Q: What chemical problem does this site pose for a binder?

A: The target, a dinitrogenase iron-molybdenum cofactor biosynthesis domain-containing protein from unclassified Candidatus Melainabacteria, mixes hydrophobic side chains with lysines and acidic residues. A binder has to cover the greasy parts without stripping water from charges it cannot pair. All structures and binding effects here are computer predictions, not measurements.

Q: The target sequence is: MKFAIPTENDKLCQHFGSCKLFTFIEVNEATKEIISQETKTPSGHCHEYMTGWVTENNADIIIAGGMGVPAQQMLKEKGIKVIVGASVKAPEELVKDYLNDSLELVSNSCSCGCNH

The starting binder, a 126-residue nanobody, is: QVQLVESGGGLVQAGGSLRLSCAVSGRSSLLYDIGWFRQAPGKEREFVAGIKGPAGRTYVADSAKGRFTISRDNAKNSVYLQMDSLKPEDTALYYCAATDPVLPGPGVRPEEYDYWGQGTQVTVSS

Structure prediction before any mutation:
């Protein structure tokens, strides 16, 4: 199972459409242990690229802070589970919180220009 | 994309046991809240038991408490309903259902679930 987390300064980037990095974390589903973690720079512009970038990296789930409704719908249509409203924490902490059913979520907000 | 296939139904005498299986394919069961529902003839579909989130918190309907147990095998990507002390009132078509997580709380209403199996018949004779 592979997580995608928009990343800034080694922590969750609050706004999906403005993030410059994504962290991909692979988890063993039987043991819930983290197998690998890789932070990558997506190329291109946020509104057309970000949902494609997450999909091309075979992410099963995204944990984000703010994300516009059009981006959420595009990811869901590609079969990616979308979690919004996560707080600014290290990506590995967010993944562990999710796996332990302790991830806290707040109201979704997004201020990027990638509402499409 | 996620697919659910139930099995293990059948005819059993009152007081007997059955184990239902829900094979999850296409996606990890850890991504979903998964519930068992049942529908008796002429009745509405009702919640039986659910397993929520990756931590696997379980919920069992009052009518099934102490008799039914829900579990998940992450390695086999499957959810099970162990049914003990079966009664004729348990006769129904049993469905496995999955939804993107409803965090927090139990998902006990059928309309909260996006994906459904075809069902497996359980018949309990007196």
């Amino acid at each position: 199972m592979k997580f995608a987390i928009p990343t800034e300064n080694d922590k969750l980037c609050q706004h999906f459409g403005s993030c410059k990095l994504f962290t991909f974390i692979e988890v063993n589903e039987a043991t819930k242990e983290i197998i690998s973690q890789e932070t990558k720079t997506p190329s291109g512009h946020c509104h057309e690229y970000m949902t494609g970038w997450v999909t091309e990296n075979n992410a099963d789930i995204i944990i984000a802070g703010g994300m516009g409704v059009p981006a959420q719908q595009m990811l869901k249509e590609k079969g990616i589970k979308v979690i919004v409203g996560a707080s600014v924490k290290a990506p590995e902490e967010l993944v562990k919180d999710y796996l332990n059913d302790s991830l806290e979520l707040v109201s979704n907000s997004c201020s990027c220009g990638c509402n499409h | 994309q996620v697919q659910l296939v139930e099995s293990g139904g059948g005819l059993v005498q009152a007081g007997g046991s059955l184990r239902l299986s829900c094979a999850v394919s296409g996606r990890s069961s850890l991504l979903y809240d998964i519930g068992w529902f049942r529908q008796a003839p002429g009745k509405e579909r009702e919640f039986v038991a659910g397993i929520k989130g990756p931590a696997g918190r379980t919920y069992v309907a009052d009518s099934a408490k102490g008799r039914f147990t829900i579990s998940r095998d992450n390695a086999k990507n499957s959810v099970y309903l162990q049914m003990d002390s079966l009664k004729p009132e348990d006769t129904a078509l049993y469905y496995c259902a999955a939804t993107d997580p409803v965090l927090p709380g139990p998902g006990v209403r059928p309309e909260e679930y996006d994906y459904w199996g075809q069902g497996t018949q359980v018949t309990v004779s007196s």

Numbering runs sequentially along each chain, with no antibody scheme, and the parent sequence means the best design so far. If the binder takes S28T and L30T in CDR1, how does its affinity compare?

A: Predicted affinity is lower, so both are dropped. Threonine adds branching next to the backbone at each position, but neither this variant nor the start docks reliably, so contacts cannot explain the result.

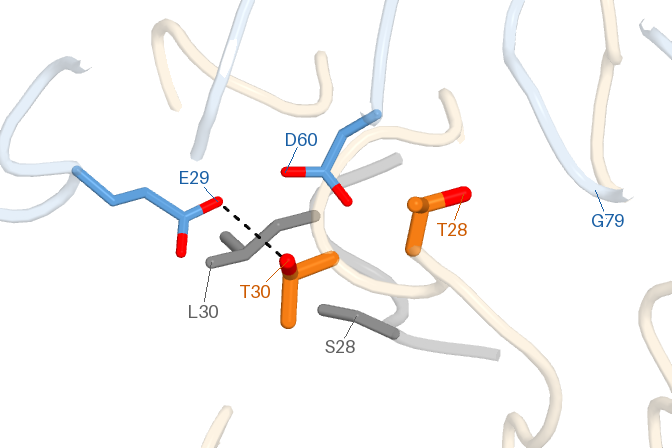
S28T and L30T near target E29, D60 and G79, with the old binder laid onto the new pose, old side chains gray, new ones orange and target residues blue. In every panel, a dashed line is a polar contact in that particular model; the text counts only contacts that most of the models share.

Q: Does binding go up, down or stay flat with P54F and A55I in CDR2?

A: Down, by prediction, and the parent sequence stays. Both add hydrophobic bulk, and one removes proline's backbone restraint, but without a trustworthy pose the cause is unknown.

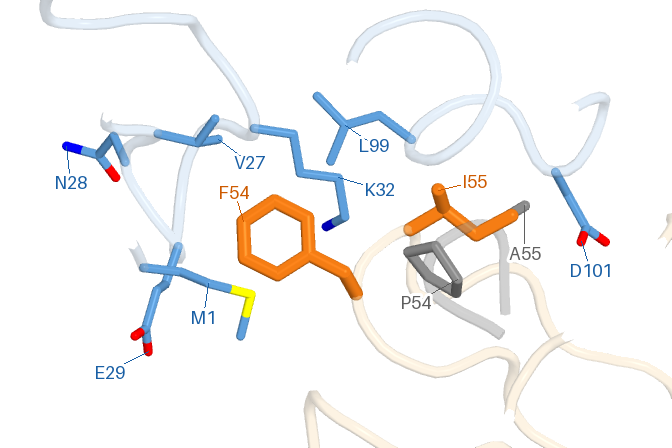
P54F and A55I near target K32, L99 and D101.

Q: What is the expected outcome of S28L and L31I in CDR1?

A: Probably diminished binding, so neither is kept. A small polar residue turns greasy and a leucine changes shape, with the binder's placement still uncertain.

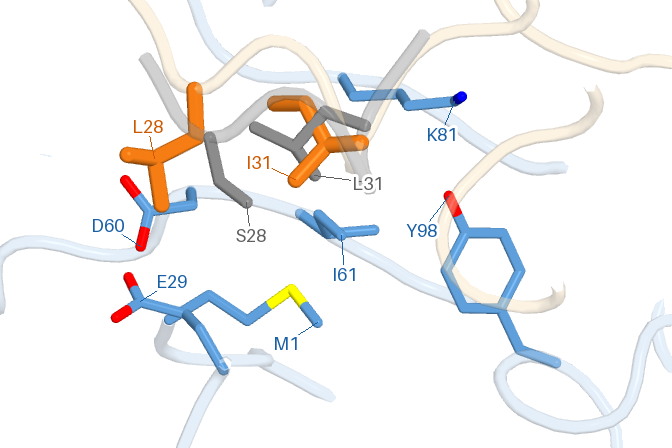
S28L and L31I near target M1, E29, D60 and I61.

Q: Would Y32R in CDR1 with A55P in CDR2 make a stronger or weaker candidate?

A: Weaker, the predictions suggest, and the pair is discarded. It trades an aromatic ring for a positive charge and stiffens CDR2, but no dependable complex shows which matters.

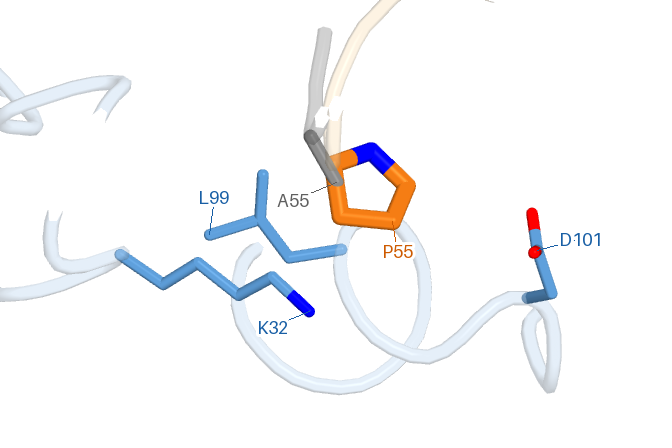
A55P near target K32, L99 and D101, with the old binder laid onto the new pose.

Q: Suppose Y32R comes with L103D in CDR3 instead. How does affinity compare?

A: It is computed to be lower than that of the parent sequence, which stands. Docking remains unresolved. Both variants carrying Y32R lose, which casts suspicion on it without isolating it.

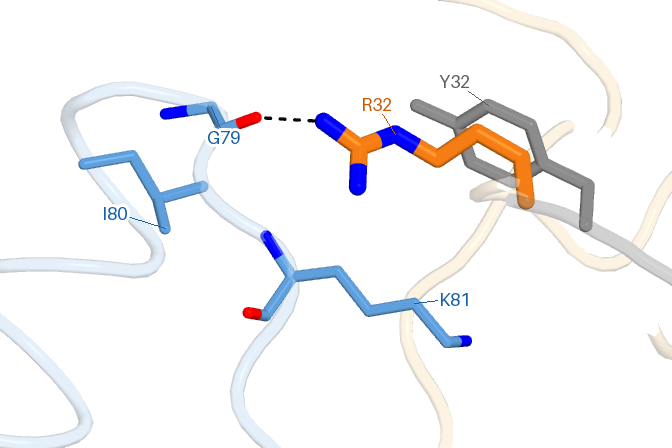
Y32R near target G79, I80 and K81.

Q: Up, down or flat for A55V and R57F in CDR2?

A: Predicted binding goes down, so these are left behind. The loop loses a charge and gains hydrophobic surface, yet finds no convincing place on the target.

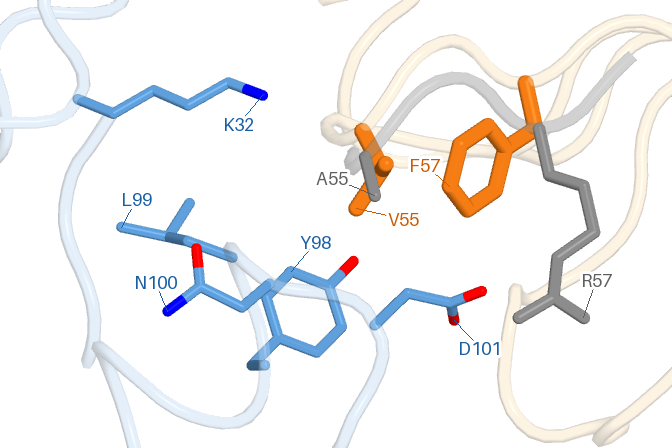
A55V and R57F near target Y98, L99, N100 and D101.

Q: What should we expect from L31W in CDR1 and P54M in CDR2?

A: Binding is expected to diminish, and the start remains the parent sequence. Both side chains grow, but the pose is too uncertain to say whether crowding is responsible.

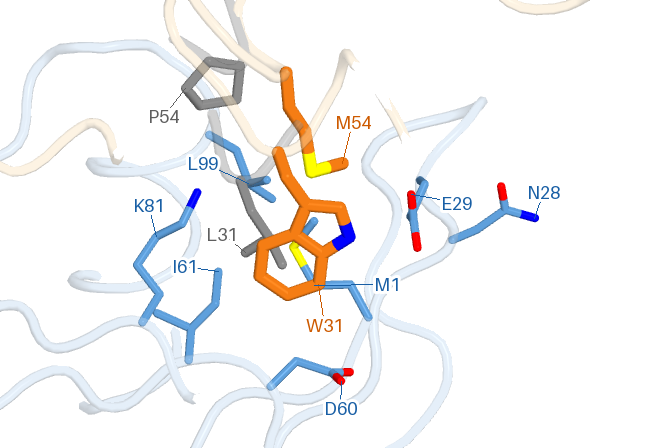
L31W and P54M near target M1, I61, K81 and L99.

Q: Is a variant with R57Y in CDR2 and P101E in CDR3 stronger or weaker?

A: Stronger, as modelled, and it becomes the parent sequence. Where there was no reliable pose, binder Y57 now rests against target D101, and binder E101 forms a salt bridge with K76 on a target helix. Pairing a carboxylate with that lysine plausibly helps locate the binder, though the tyrosine or the loss of proline could also contribute.

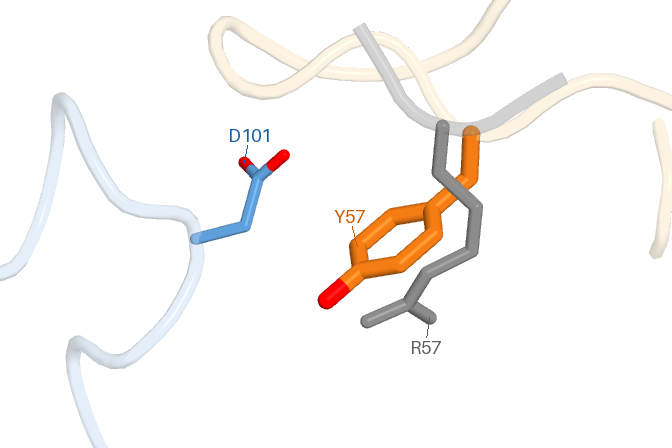
R57Y beside target D101.

Q: Imagine that parent sequence with Y57V in CDR2 and G107P in CDR3. How does affinity compare?

A: Predicted affinity is higher, and both carry forward. The tyrosine lay against target D101, whereas valine only grazes it, so that ring contact appears dispensable. Binder position 107 has no lasting contact as glycine or proline. Proline might steady CDR3, but the contacts do not explain the gain.

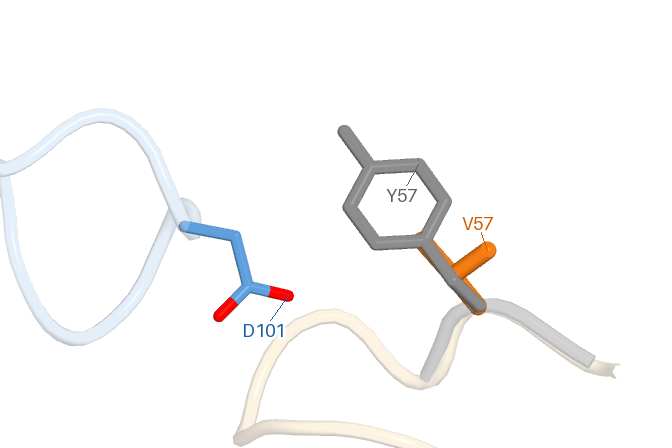
Y57V beside target D101.

Q: Which way does binding move with S28P and Y32F in CDR1?

A: Up, by a large predicted margin, giving a new parent sequence. Binder S28 touched and hydrogen-bonded to target E29. P28 gives up that bond but fits against target M1, E29 and D60. Binder position 32 makes no persistent contact before or after.

Nearby, binder R27 loses its hydrogen bond to the target D60 backbone and settles against G79. Binder L30 leaves target E29, and binder A55 leaves target N100. Proline's compact ring may fill this patch while fixing the loop's shape, although an indirect contribution from F32 cannot be excluded.

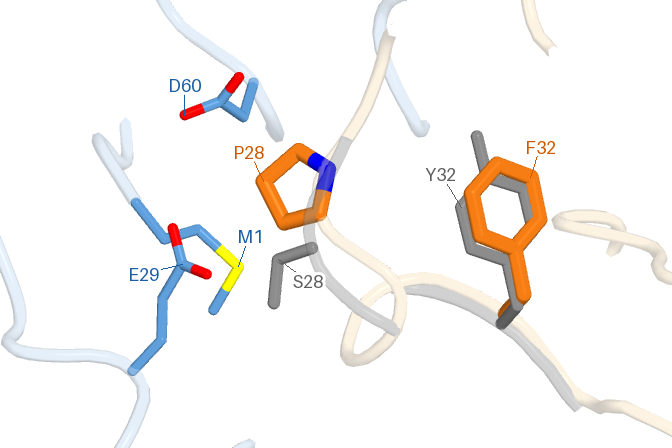
S28P and Y32F with target M1, E29 and D60.

Q: What is the likely outcome of P28S in CDR1 with E101G in CDR3?

A: Greatly diminished binding is predicted, so the parent sequence holds. Serine merely brushes target E29, where proline also reached M1 and D60, and glycine has no side chain to pair with target K76. Binder L30 regains contact with target E29, apparently too little to compensate. Both losses probably matter, but their shares cannot be separated.

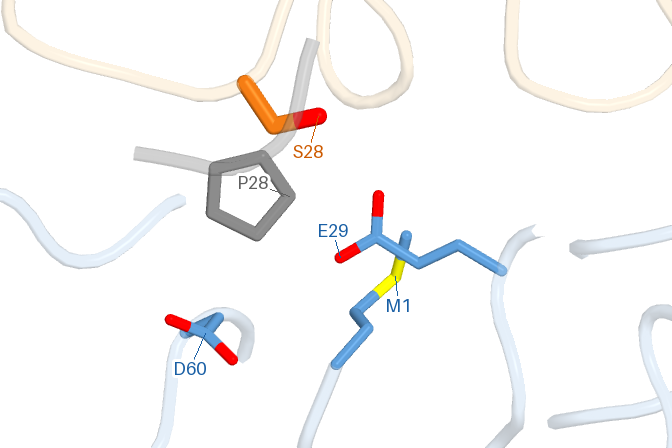
P28S near target M1, E29 and D60.

Q: Would R27T in CDR1 and P54E in CDR2 give a stronger or weaker candidate?

A: Much weaker, by prediction, and neither is adopted. In the parent sequence, binder R27 lies against target G79 and hydrogen-bonds to its backbone. Binder P54 nestles against target Y98 and L99, with a backbone hydrogen bond to K32. The variant no longer docks reliably. Threonine may lack arginine's reach, and glutamate may be poorly suited to those hydrophobic helix residues.

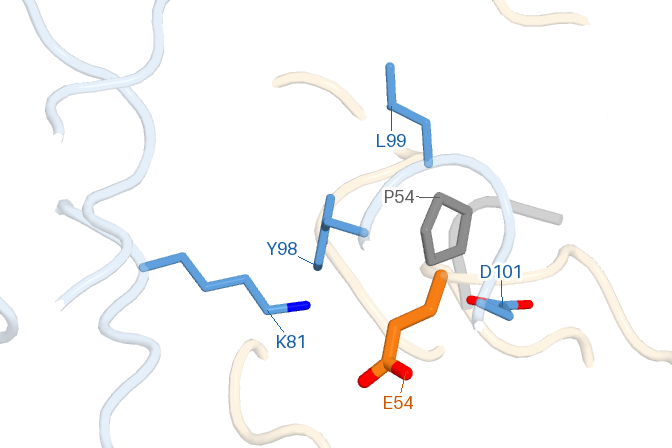
P54E near target K81, Y98, L99 and D101, with the variant laid onto the earlier design's pose.

Q: If only K52N and P54M, both in CDR2, distinguish a variant from the parent sequence, how does its affinity compare?

A: Computed affinity is far lower, so it is rejected. Binder K52 only skimmed target D101, while P54 sat against Y98 and L99, and the variant has no dependable pose. Methionine is hydrophobic too, which hints that proline's shape or rigidity counts, though K52N may share the blame.

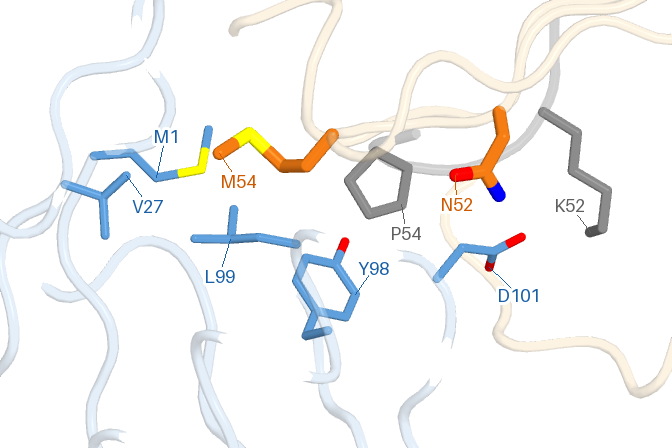
K52N and P54M near target Y98, L99 and D101.

Q: Up, down or flat for V57R in CDR2 and R109G in CDR3?

A: Roughly flat in the predictions, and the parent sequence is retained. Valine's faint touch on target D101 disappears with arginine, and binder position 109 has no stable contact either way. These positions seem peripheral in this pose.

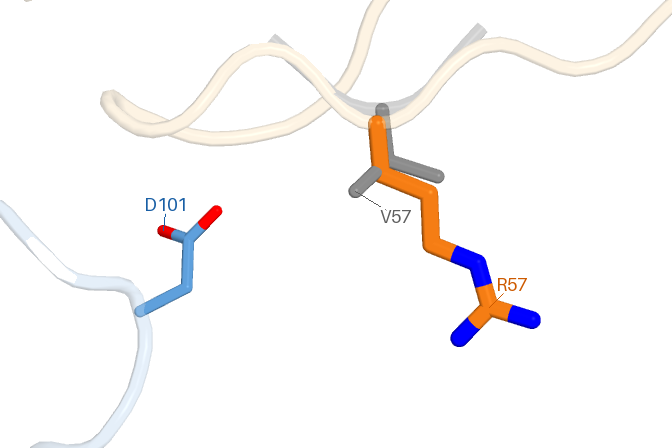
V57R near target D101.

Q: What is expected from P54Y in CDR2 with D100W in CDR3?

A: Binding is expected to fall sharply, and both are dropped. The binder shifts position. Its Y54 still meets target Y98, but trades proline's contacts with K32 and L99 for M1, D60, I61 and K81. Binder D100 lay against target K81, whereas W100 lies against K76. Meanwhile, binder R27, P28 and L31 lose their packing against target G79, D60 and M1, respectively. The large rings seem to win their own contacts at the expense of CDR1.

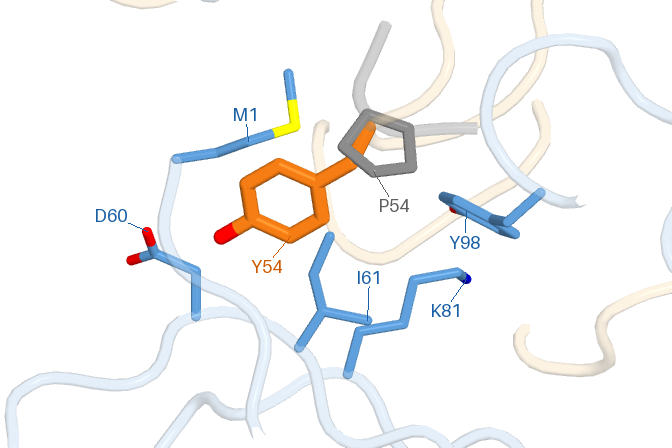
P54Y near target M1, D60, I61, K81 and Y98, with the old binder laid onto the new pose.

Q: Which design comes out best overall?

A: The one carrying S28P, Y32F, R57V, P101E and G107P relative to the start. It is predicted to bind far better, with a confidently modelled interface. Its sequence is: QVQLVESGGGLVQAGGSLRLSCAVSGRPSLLFDIGWFRQAPGKEREFVAGIKGPAGVTYVADSAKGRFTISRDNAKNSVYLQMDSLKPEDTALYYCAATDEVLPGPPVRPEEYDYWGQGTQVTVSS

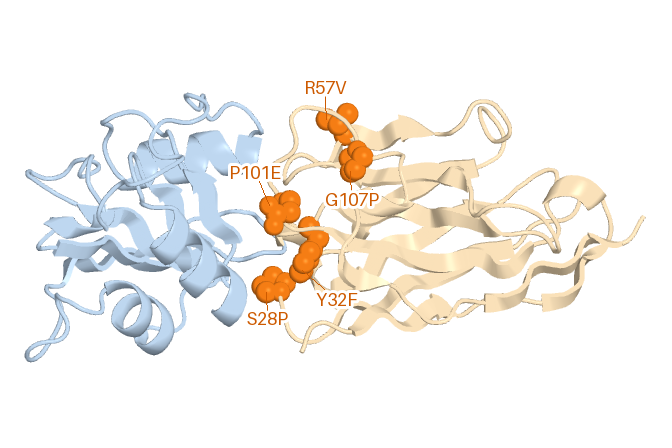
The whole final complex, with the target pale blue, the binder pale orange and side chains that differ from the start as orange spheres.

Q: What does this target want from a binder?

A: The predictions favor compact nonpolar packing alongside well-placed polar contacts. In CDR1, that means proline at 28 against target M1, E29 and D60, and leucines at 30 and 31 on target M1. Binder L31 also meets target I61 and K81, making a backbone hydrogen bond to the latter, while arginine at 27 supplies a long donor for the target G79 backbone.

In CDR2, they favor proline at 54 against target Y98 and L99, and a small alanine at 55, which touches target D101 and makes a backbone hydrogen bond with it. In CDR3, binder D100 rests against target K81, and an acidic residue at 101 pairs with target K76.

Because every step pairs two substitutions, these individual preferences remain inferences. Still, the predictions argue against removing binder P28 and E101 together, adding hydrophobic bulk indiscriminately, or replacing binder P54, since every variant that does so fares worse.